Biochemist: What surface does this binder cover on its target, an anti-sigma factor antagonist from a Phycisphaerae bacterium?

The target sequence is: MAETRSPLTVTNHKDIAVVEFRESKILDELNILQIQQSLNELITSRDRCKILLDFANVEHLTSAALGMLINVNNSIRSQNGQLRLASIRPQLLEVFTITKLNKLFRILPTREEALASFE

The starting minibinder is: QSKLDRYFKILEKEYKKTKPHISKEIKEDLKEIKEGIKKKGKEKVEEIDELLELFDEIDKEGGEGEKGEEEKNKLKYYLILFLFELLQ

Computed backbone of the complex, before any changes:
């Protein structure tokens, strides 16, 4: 059986799952599917999950990856969980702002601020 | 570019099929997003204009009000992806 590397690094801060992305460019459809699967496992393993996605390492995001994030957001909300996006680089943050994605996602400038924002 | 064309075709097909009520807010949001995209230096926003024209046609036909939650989510999903792809 071929061993696949996890696309995510997950650490716990109390009851918050802090998720970092191993790849800086989330472009490949296989990579996106692996990320979605890993996040879904994390979401279903927790009651009323608290998930922080730390984008510090992420330079580029495709529309396919955005679709994955929308699906993940819906899954988290359906179980009364909370999602925060943190550390989005200025160039990518501008795209989120122009397209009004900051109305869909709760976005904070830093990991620390995002950690403090959980209810 | 082929993702942009695909998302637009899906949006066009689904809006023509379902003909939902088009709120004033979504039209205003699209116009604001169009201007934001243009300020970023992306001048080719013709597909947004085509969507706004389609919305006007649906309004003229007296588009039906409430649609199923699944149909609304599909429209929102592809609209977001379409707008994001325009900025790529």
């Amino acid at each position: 059986m071929a061993e696949t590397r996890s696309p995510l690094t997950v650490t716990n801060h109390k009851d918050i799952a802090v998720v970092e992305f191993r790849e800086s460019k989330i472009l490949d459809e296989l990579n996106i599917l692996q990320i979605q699967q890993s996040l879904n496992e994390l979401i279903t393993s927790r009651d009323r999950c608290k998930i922080l996605l730390d984008f510090a390492n992420v330079e580029h995001l495709t529309s396919a990856a955005l679709g994955m994030l929308i699906n993940v957001n819906n899954s988290i909300r359906s179980q009364n969980g909370q999602l925060r996006l943190a550390s989005i680089r200025p160039q990518l943050l501008e795209v989120f702002t122009i397209t009004k994605l900051n109305k869909l996602f709760r976005i904070l400038p830093t990991r620390e601020e995002a950690l403090a924002s959980f209810e | 570019q082929s993702k942009l064309d695909r998302y637009f075709k899906i949006l066009e097909k689904e809006y023509k099929k379902t003909k939902p009520h088009i709120s004033k807010e979504i039209k205003e949001d699209l116009k604001e997003i169009k201007e934001g995209i243009k300020k970023k230096g992306k001048e080719k926003v013709e597909e947004i204009d085509e969507l706004l024209e389609l919305f006007d046609e649906i309004d003229k036909e007296g588009g039906e009000g409430e649609k199923g939650e699944e149909e609304k989510n599909k429209l929102k999903y592809y609209l977001i992806l379409f707008l994001f792809e325009l900025l790529q």

Structural biologist: A mostly helical patch. The target's L66, I70, V95, I98 and L101 form a hydrophobic centre, bordered by S63, E94 and K100. The binder's helix 4 lies across it, with helices 1 and 2 at the edges. All structures and outcomes here come from computation, not measurement.

Biochemist: With the starting binder as the baseline, does its K40L mutation help or hurt?

Structural biologist: It hurts predicted binding badly. Leucine still touches the target's I98 but cannot keep lysine's salt bridge to E94, which probably explains the loss.

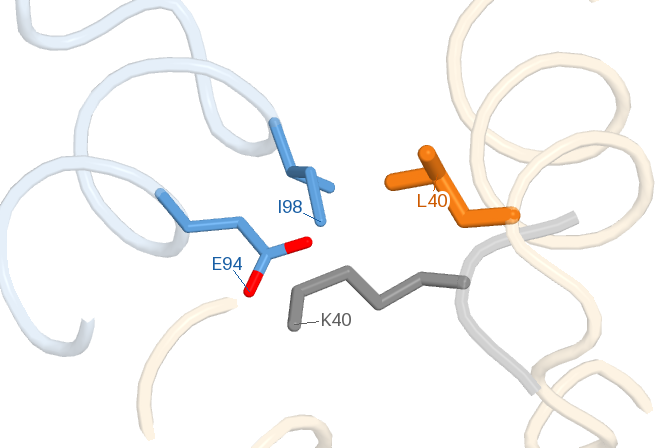
K40L beside target E94 and I98, with the old side chain gray, the new one orange and target residues blue. Only one of the repeated predictions is pictured each time, with dashes for its possible hydrogen bonds; the description keeps to bonds found in a majority of the models.

Biochemist: Up, down or flat for K3Y, L83Y and Q88E together?

Structural biologist: Far down, with no reliable binding pose predicted. The original residues only graze the target, near S63, T99 and H60 respectively, so lost contacts explain little.

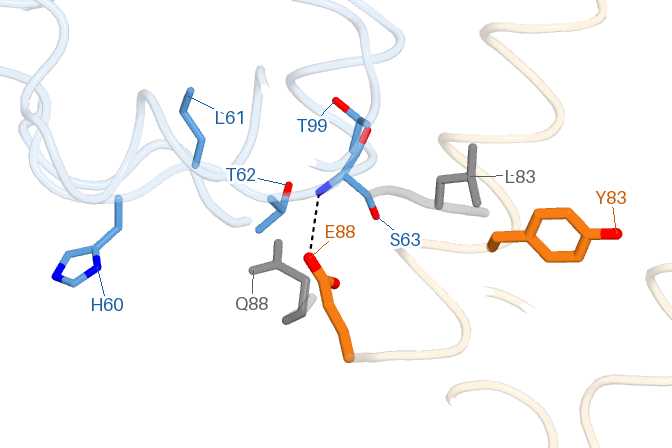
Q88E and L83Y with target H60, L61 and T99.

Biochemist: Does I80Y disrupt association?

Structural biologist: No, it is predicted to promote it, and becomes the baseline. Tyrosine keeps isoleucine's contacts with target I70 and L101 and trades L66 for L104. The larger ring plausibly covers this hydrophobic stretch better. Meanwhile, binder I37 picks up target I98, although binder D29 loses its salt bridge to target K103.

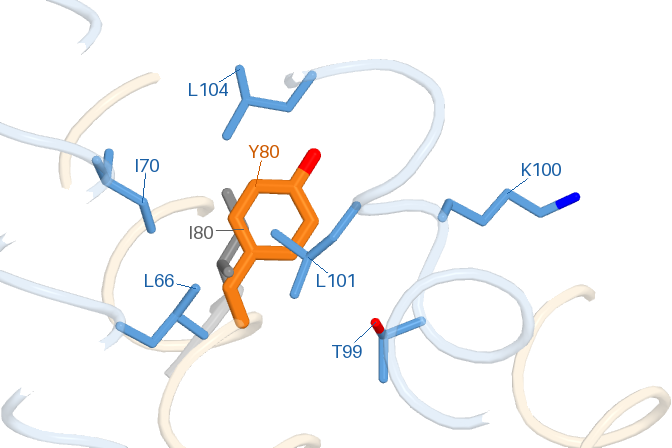
I80Y among target L66, I70, L101 and L104.

Biochemist: Would you expect R6K to destabilise the complex?

Structural biologist: No, predicted stability is about the same, so the baseline stays. The charge is conserved, and neither side chain steadily touches the target.

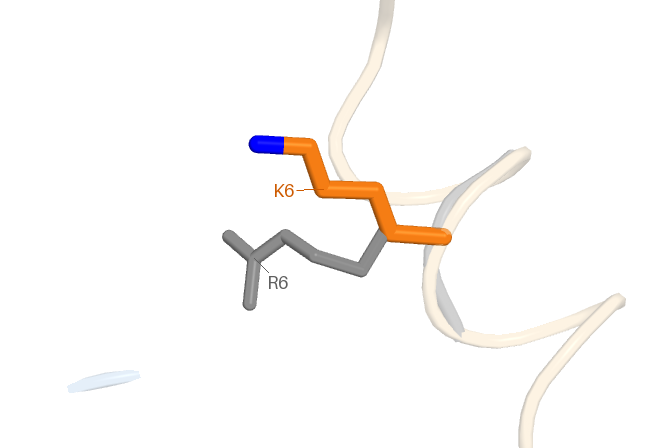
R6K, with no target residue close enough to draw.

Biochemist: Which way does binding move with Y80V, L83Q and L87F?

Structural biologist: Steeply downward in the prediction, leaving no trustworthy pose. Valine is probably too short to span target I70, L101 and L104. But glutamine also adds polarity near T99, and phenylalanine adds bulk by I98, so the blame is unresolved.

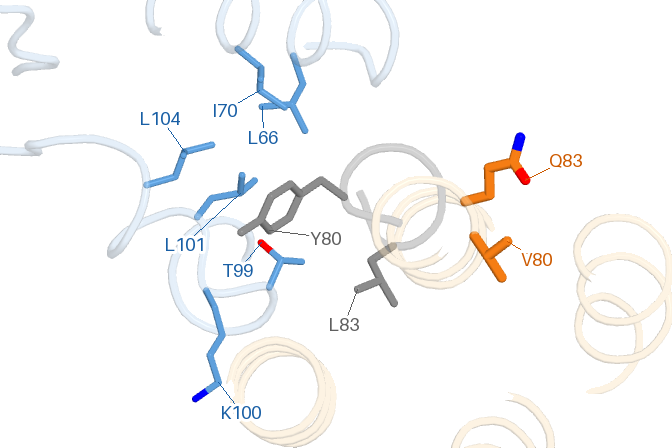
Y80V and L83Q with target I70, T99, L101 and L104.

Biochemist: Suppose I claim E32K, Y77F and L81F together beat the baseline. Do you agree?

Structural biologist: I disagree; predicted binding is much worse. Reversing the charge at binder position 32 removes the salt bridge to target K100 and may repel it. F77 keeps target I70 but loses G67, which F81 now touches alongside S63 and L66. The charge reversal is a plausible cause, though it isn't isolated.

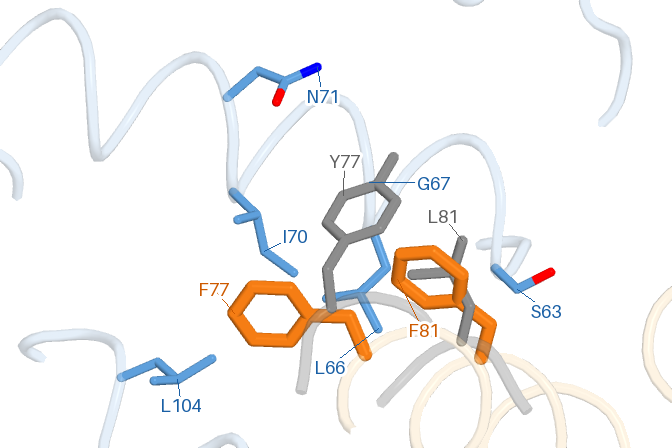
L81F and Y77F with target S63, L66, G67 and I70.

Biochemist: Do I37Y, L81Y and Q88T help or hurt?

Structural biologist: They hurt greatly, and no convincing pose is predicted. In the baseline, I37 rests on target I98, L81 sits against S63 and L66, and Q88 hydrogen-bonds to H60. The tyrosines may crowd their sites, and the shorter threonine may miss the histidine.

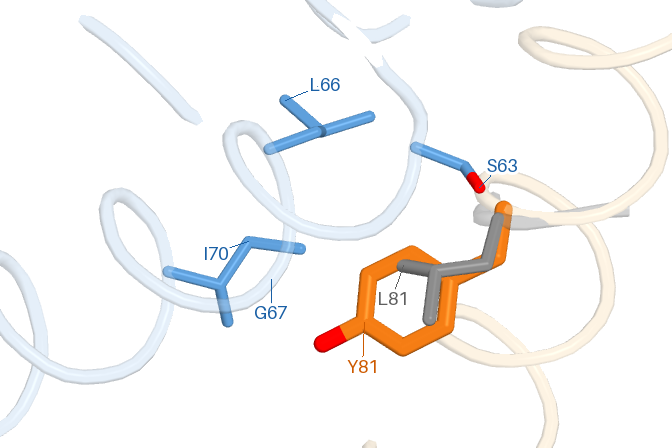
L81Y beside target S63, L66, G67 and I70.

Biochemist: Is binding up, down or flat with K3S, L81I and L83Y?

Structural biologist: Sharply down in the prediction, again without a dependable pose. K3 and L83 only brush the target, while isoleucine's earlier branching might fit target S63 and L66 less well than leucine. L83Y has now appeared in two such losses, but never alone.

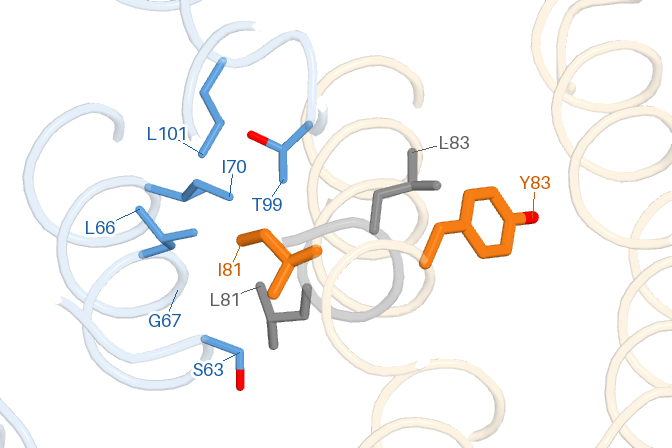
L81I and L83Y with target S63, L66 and T99.

Biochemist: Does Y7H disrupt the association?

Structural biologist: Yes, predicted binding weakens. The binder's tyrosine lies against target S63 and hydrogen-bonds to it, whereas histidine makes no lasting contact. It can form hydrogen bonds too, but apparently lacks the reach.

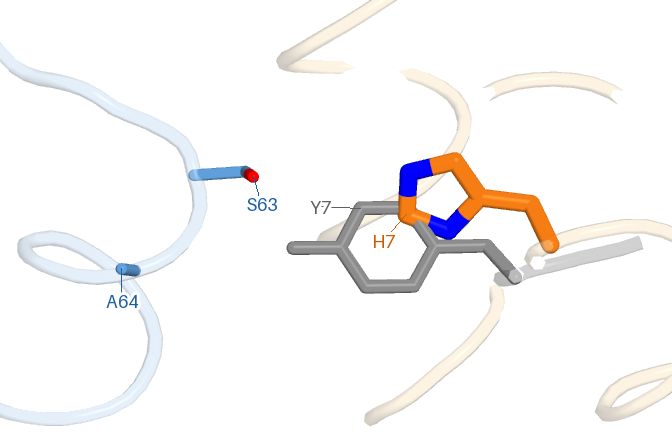
Y7H near target S63 and A64.

Biochemist: Would E32T, I37F and Y77L destabilise the complex?

Structural biologist: Yes, the prediction is a large destabilisation. Threonine still touches target K100 but forms no salt bridge. F37 stays on target I98, and L77 keeps I70 but loses G67. As with E32K and Y77F, the salt bridge and the glycine contact vanish together, so either could matter.

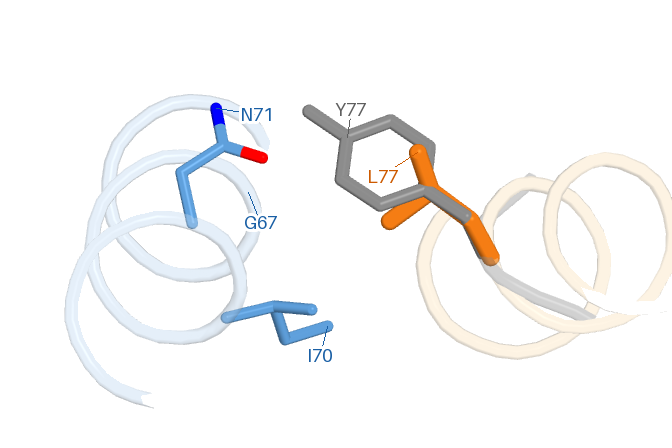
Y77L beside target G67, I70 and N71.

Biochemist: Where do R6K, P20K and Y80I take binding?

Structural biologist: Far downward, by prediction. Back as isoleucine, binder residue 80 holds target L101 but loses I70 and L104, which fits the earlier gain from tyrosine. Binder positions 6 and 20 make no steady target contact, though replacing a proline could alter the binder's fold.

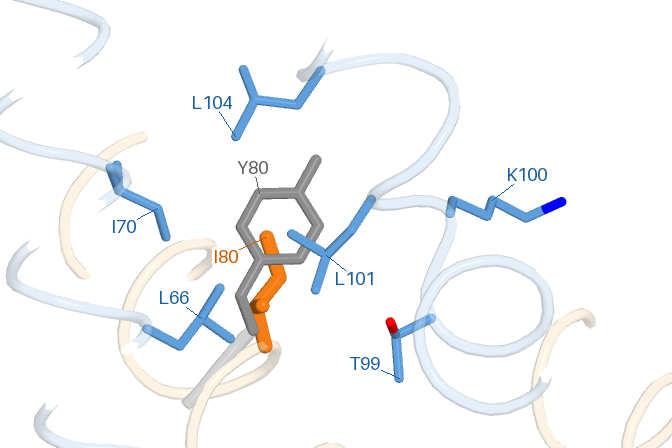
Y80I among target I70, L101 and L104.

Biochemist: Agree or disagree: I33Y, K40R and F84V make a better binder.

Structural biologist: Disagree; it is predicted to be far worse, with no credible pose. Binder F84 nestles among target residues including L61, L66, L92, V95, F96 and L101, a pocket valine would probably leave underfilled. The other mutations alter side chains lying against target T99, K100 and I98, so they may contribute.

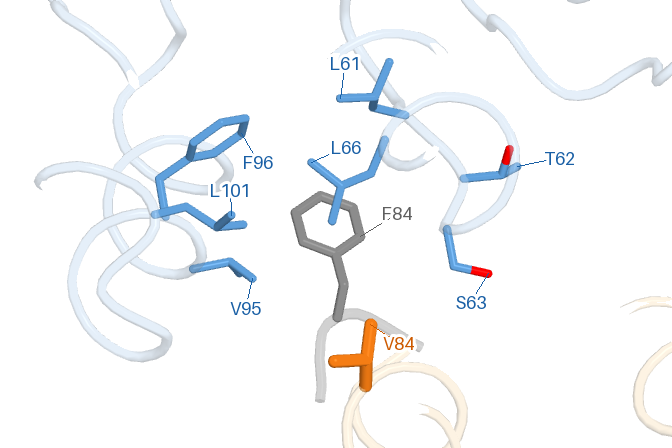
F84V with target L61, L66, V95, F96 and L101.

Biochemist: Does Y77K alone help or hurt?

Structural biologist: Neither; predicted binding is about level, and the baseline stays. Lysine's hydrocarbon stretch keeps the contacts with target G67 and I70, and it adds a hydrogen bond to N71. Binder L83 gains target T99, while binder L81 loses target S63. An aromatic ring seems dispensable at position 77.

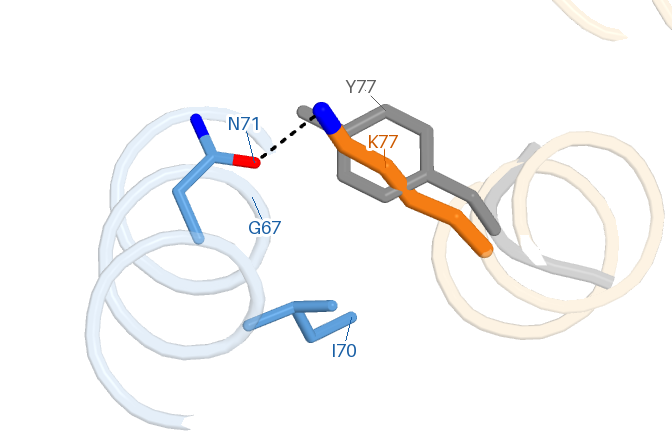
Y77K beside target G67, I70 and N71.

Biochemist: Up, down or flat when E50K, Y77K and L87A come together?

Structural biologist: Up in the prediction, and this becomes the baseline. K77 again hydrogen-bonds to target N71, but it was neutral alone, so the gain presumably needs another of the mutations. Binder position 50 has no steady target contact. Alanine at 87 largely gives up target I98, while binder Q88 gains V95 and binder E85 settles against S63. The smaller side chain may let helix 4 seat better, though a charge effect from E50K is also possible.

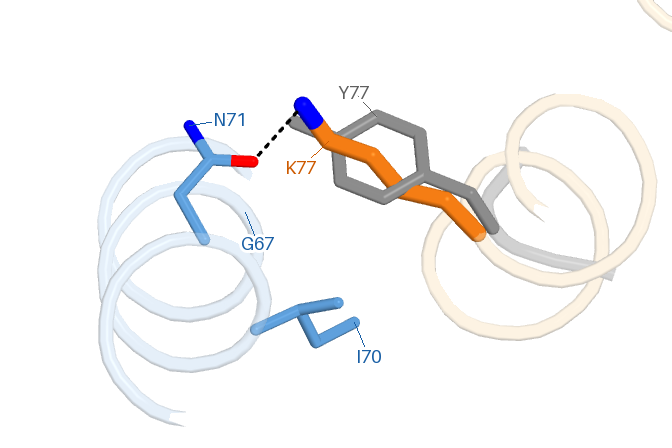
Y77K with target G67, I70 and N71.

Biochemist: Do R6K, I26V and K74E disrupt association?

Structural biologist: No, it is predicted to be essentially unaffected, and we keep the baseline. None of these positions steadily touches the target. Elsewhere, binder D29 gains target K100, while binder I37 and E85 lose some packing.

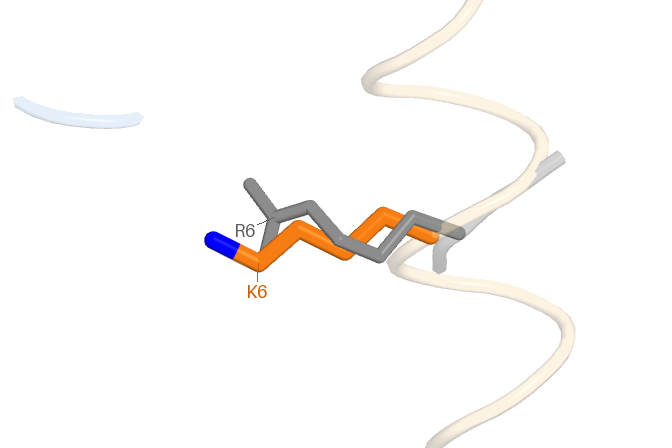
R6K, with no target residue near enough to show.

Biochemist: Would you expect E14L, E47M and L54Q to destabilise the complex?

Structural biologist: No, computed stability hardly changes, so they aren't carried forward. These positions in helices 1 and 3 make no steady target contact before or after.

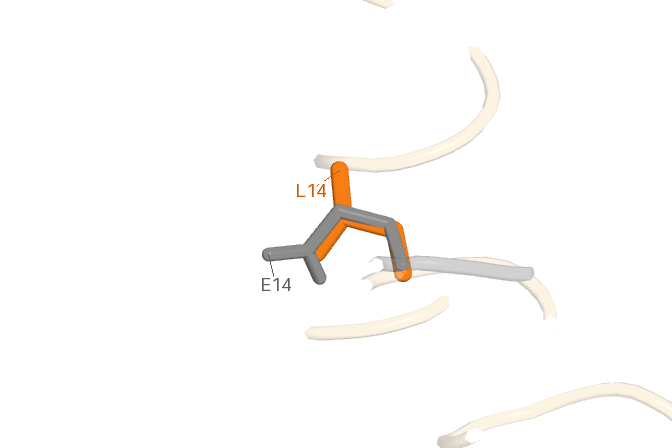
E14L, with no target residue within drawing range.

Biochemist: Which design is best overall?

Structural biologist: The one carrying E50K, Y77K, I80Y and L87A. Its modelled interface is confident, and it is predicted to bind far better than the start.

Its sequence is: QSKLDRYFKILEKEYKKTKPHISKEIKEDLKEIKEGIKKKGKEKVEEIDKLLELFDEIDKEGGEGEKGEEEKNKLKKYLYLFLFELAQ

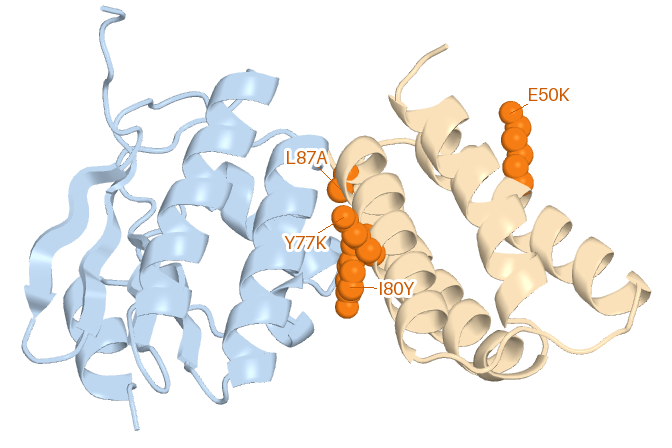
The final complex, with the target pale blue, the binder pale orange and side chains that differ from the start as orange spheres.

Biochemist: So what does this target want from a binder?

Structural biologist: The predictions favor aromatic side chains on helix 4 over the hydrophobic centre: F84 in the pocket lined by target L66, V95 and F96, and Y80 across I70, L101 and L104. Binder L81 sits against target S63 and L66, while binder I33 and I37 cover the stretch from I98 to K100. Position 77 accepts tyrosine or lysine, both reaching target G67 and I70, and 87 can be small.

Around the rim, they favor polar partners: binder Y7 and E85 hydrogen-bonding to target S63, acidic E32 opposite target K100, and basic K39 and K40 opposite target E94.

They argue against leucine at binder position 40 and histidine at 7. Shrinking 80 or 84, removing the acid at 32, and putting aromatics at 37, 81 or 83 also look risky, although that evidence comes mostly from combined mutations.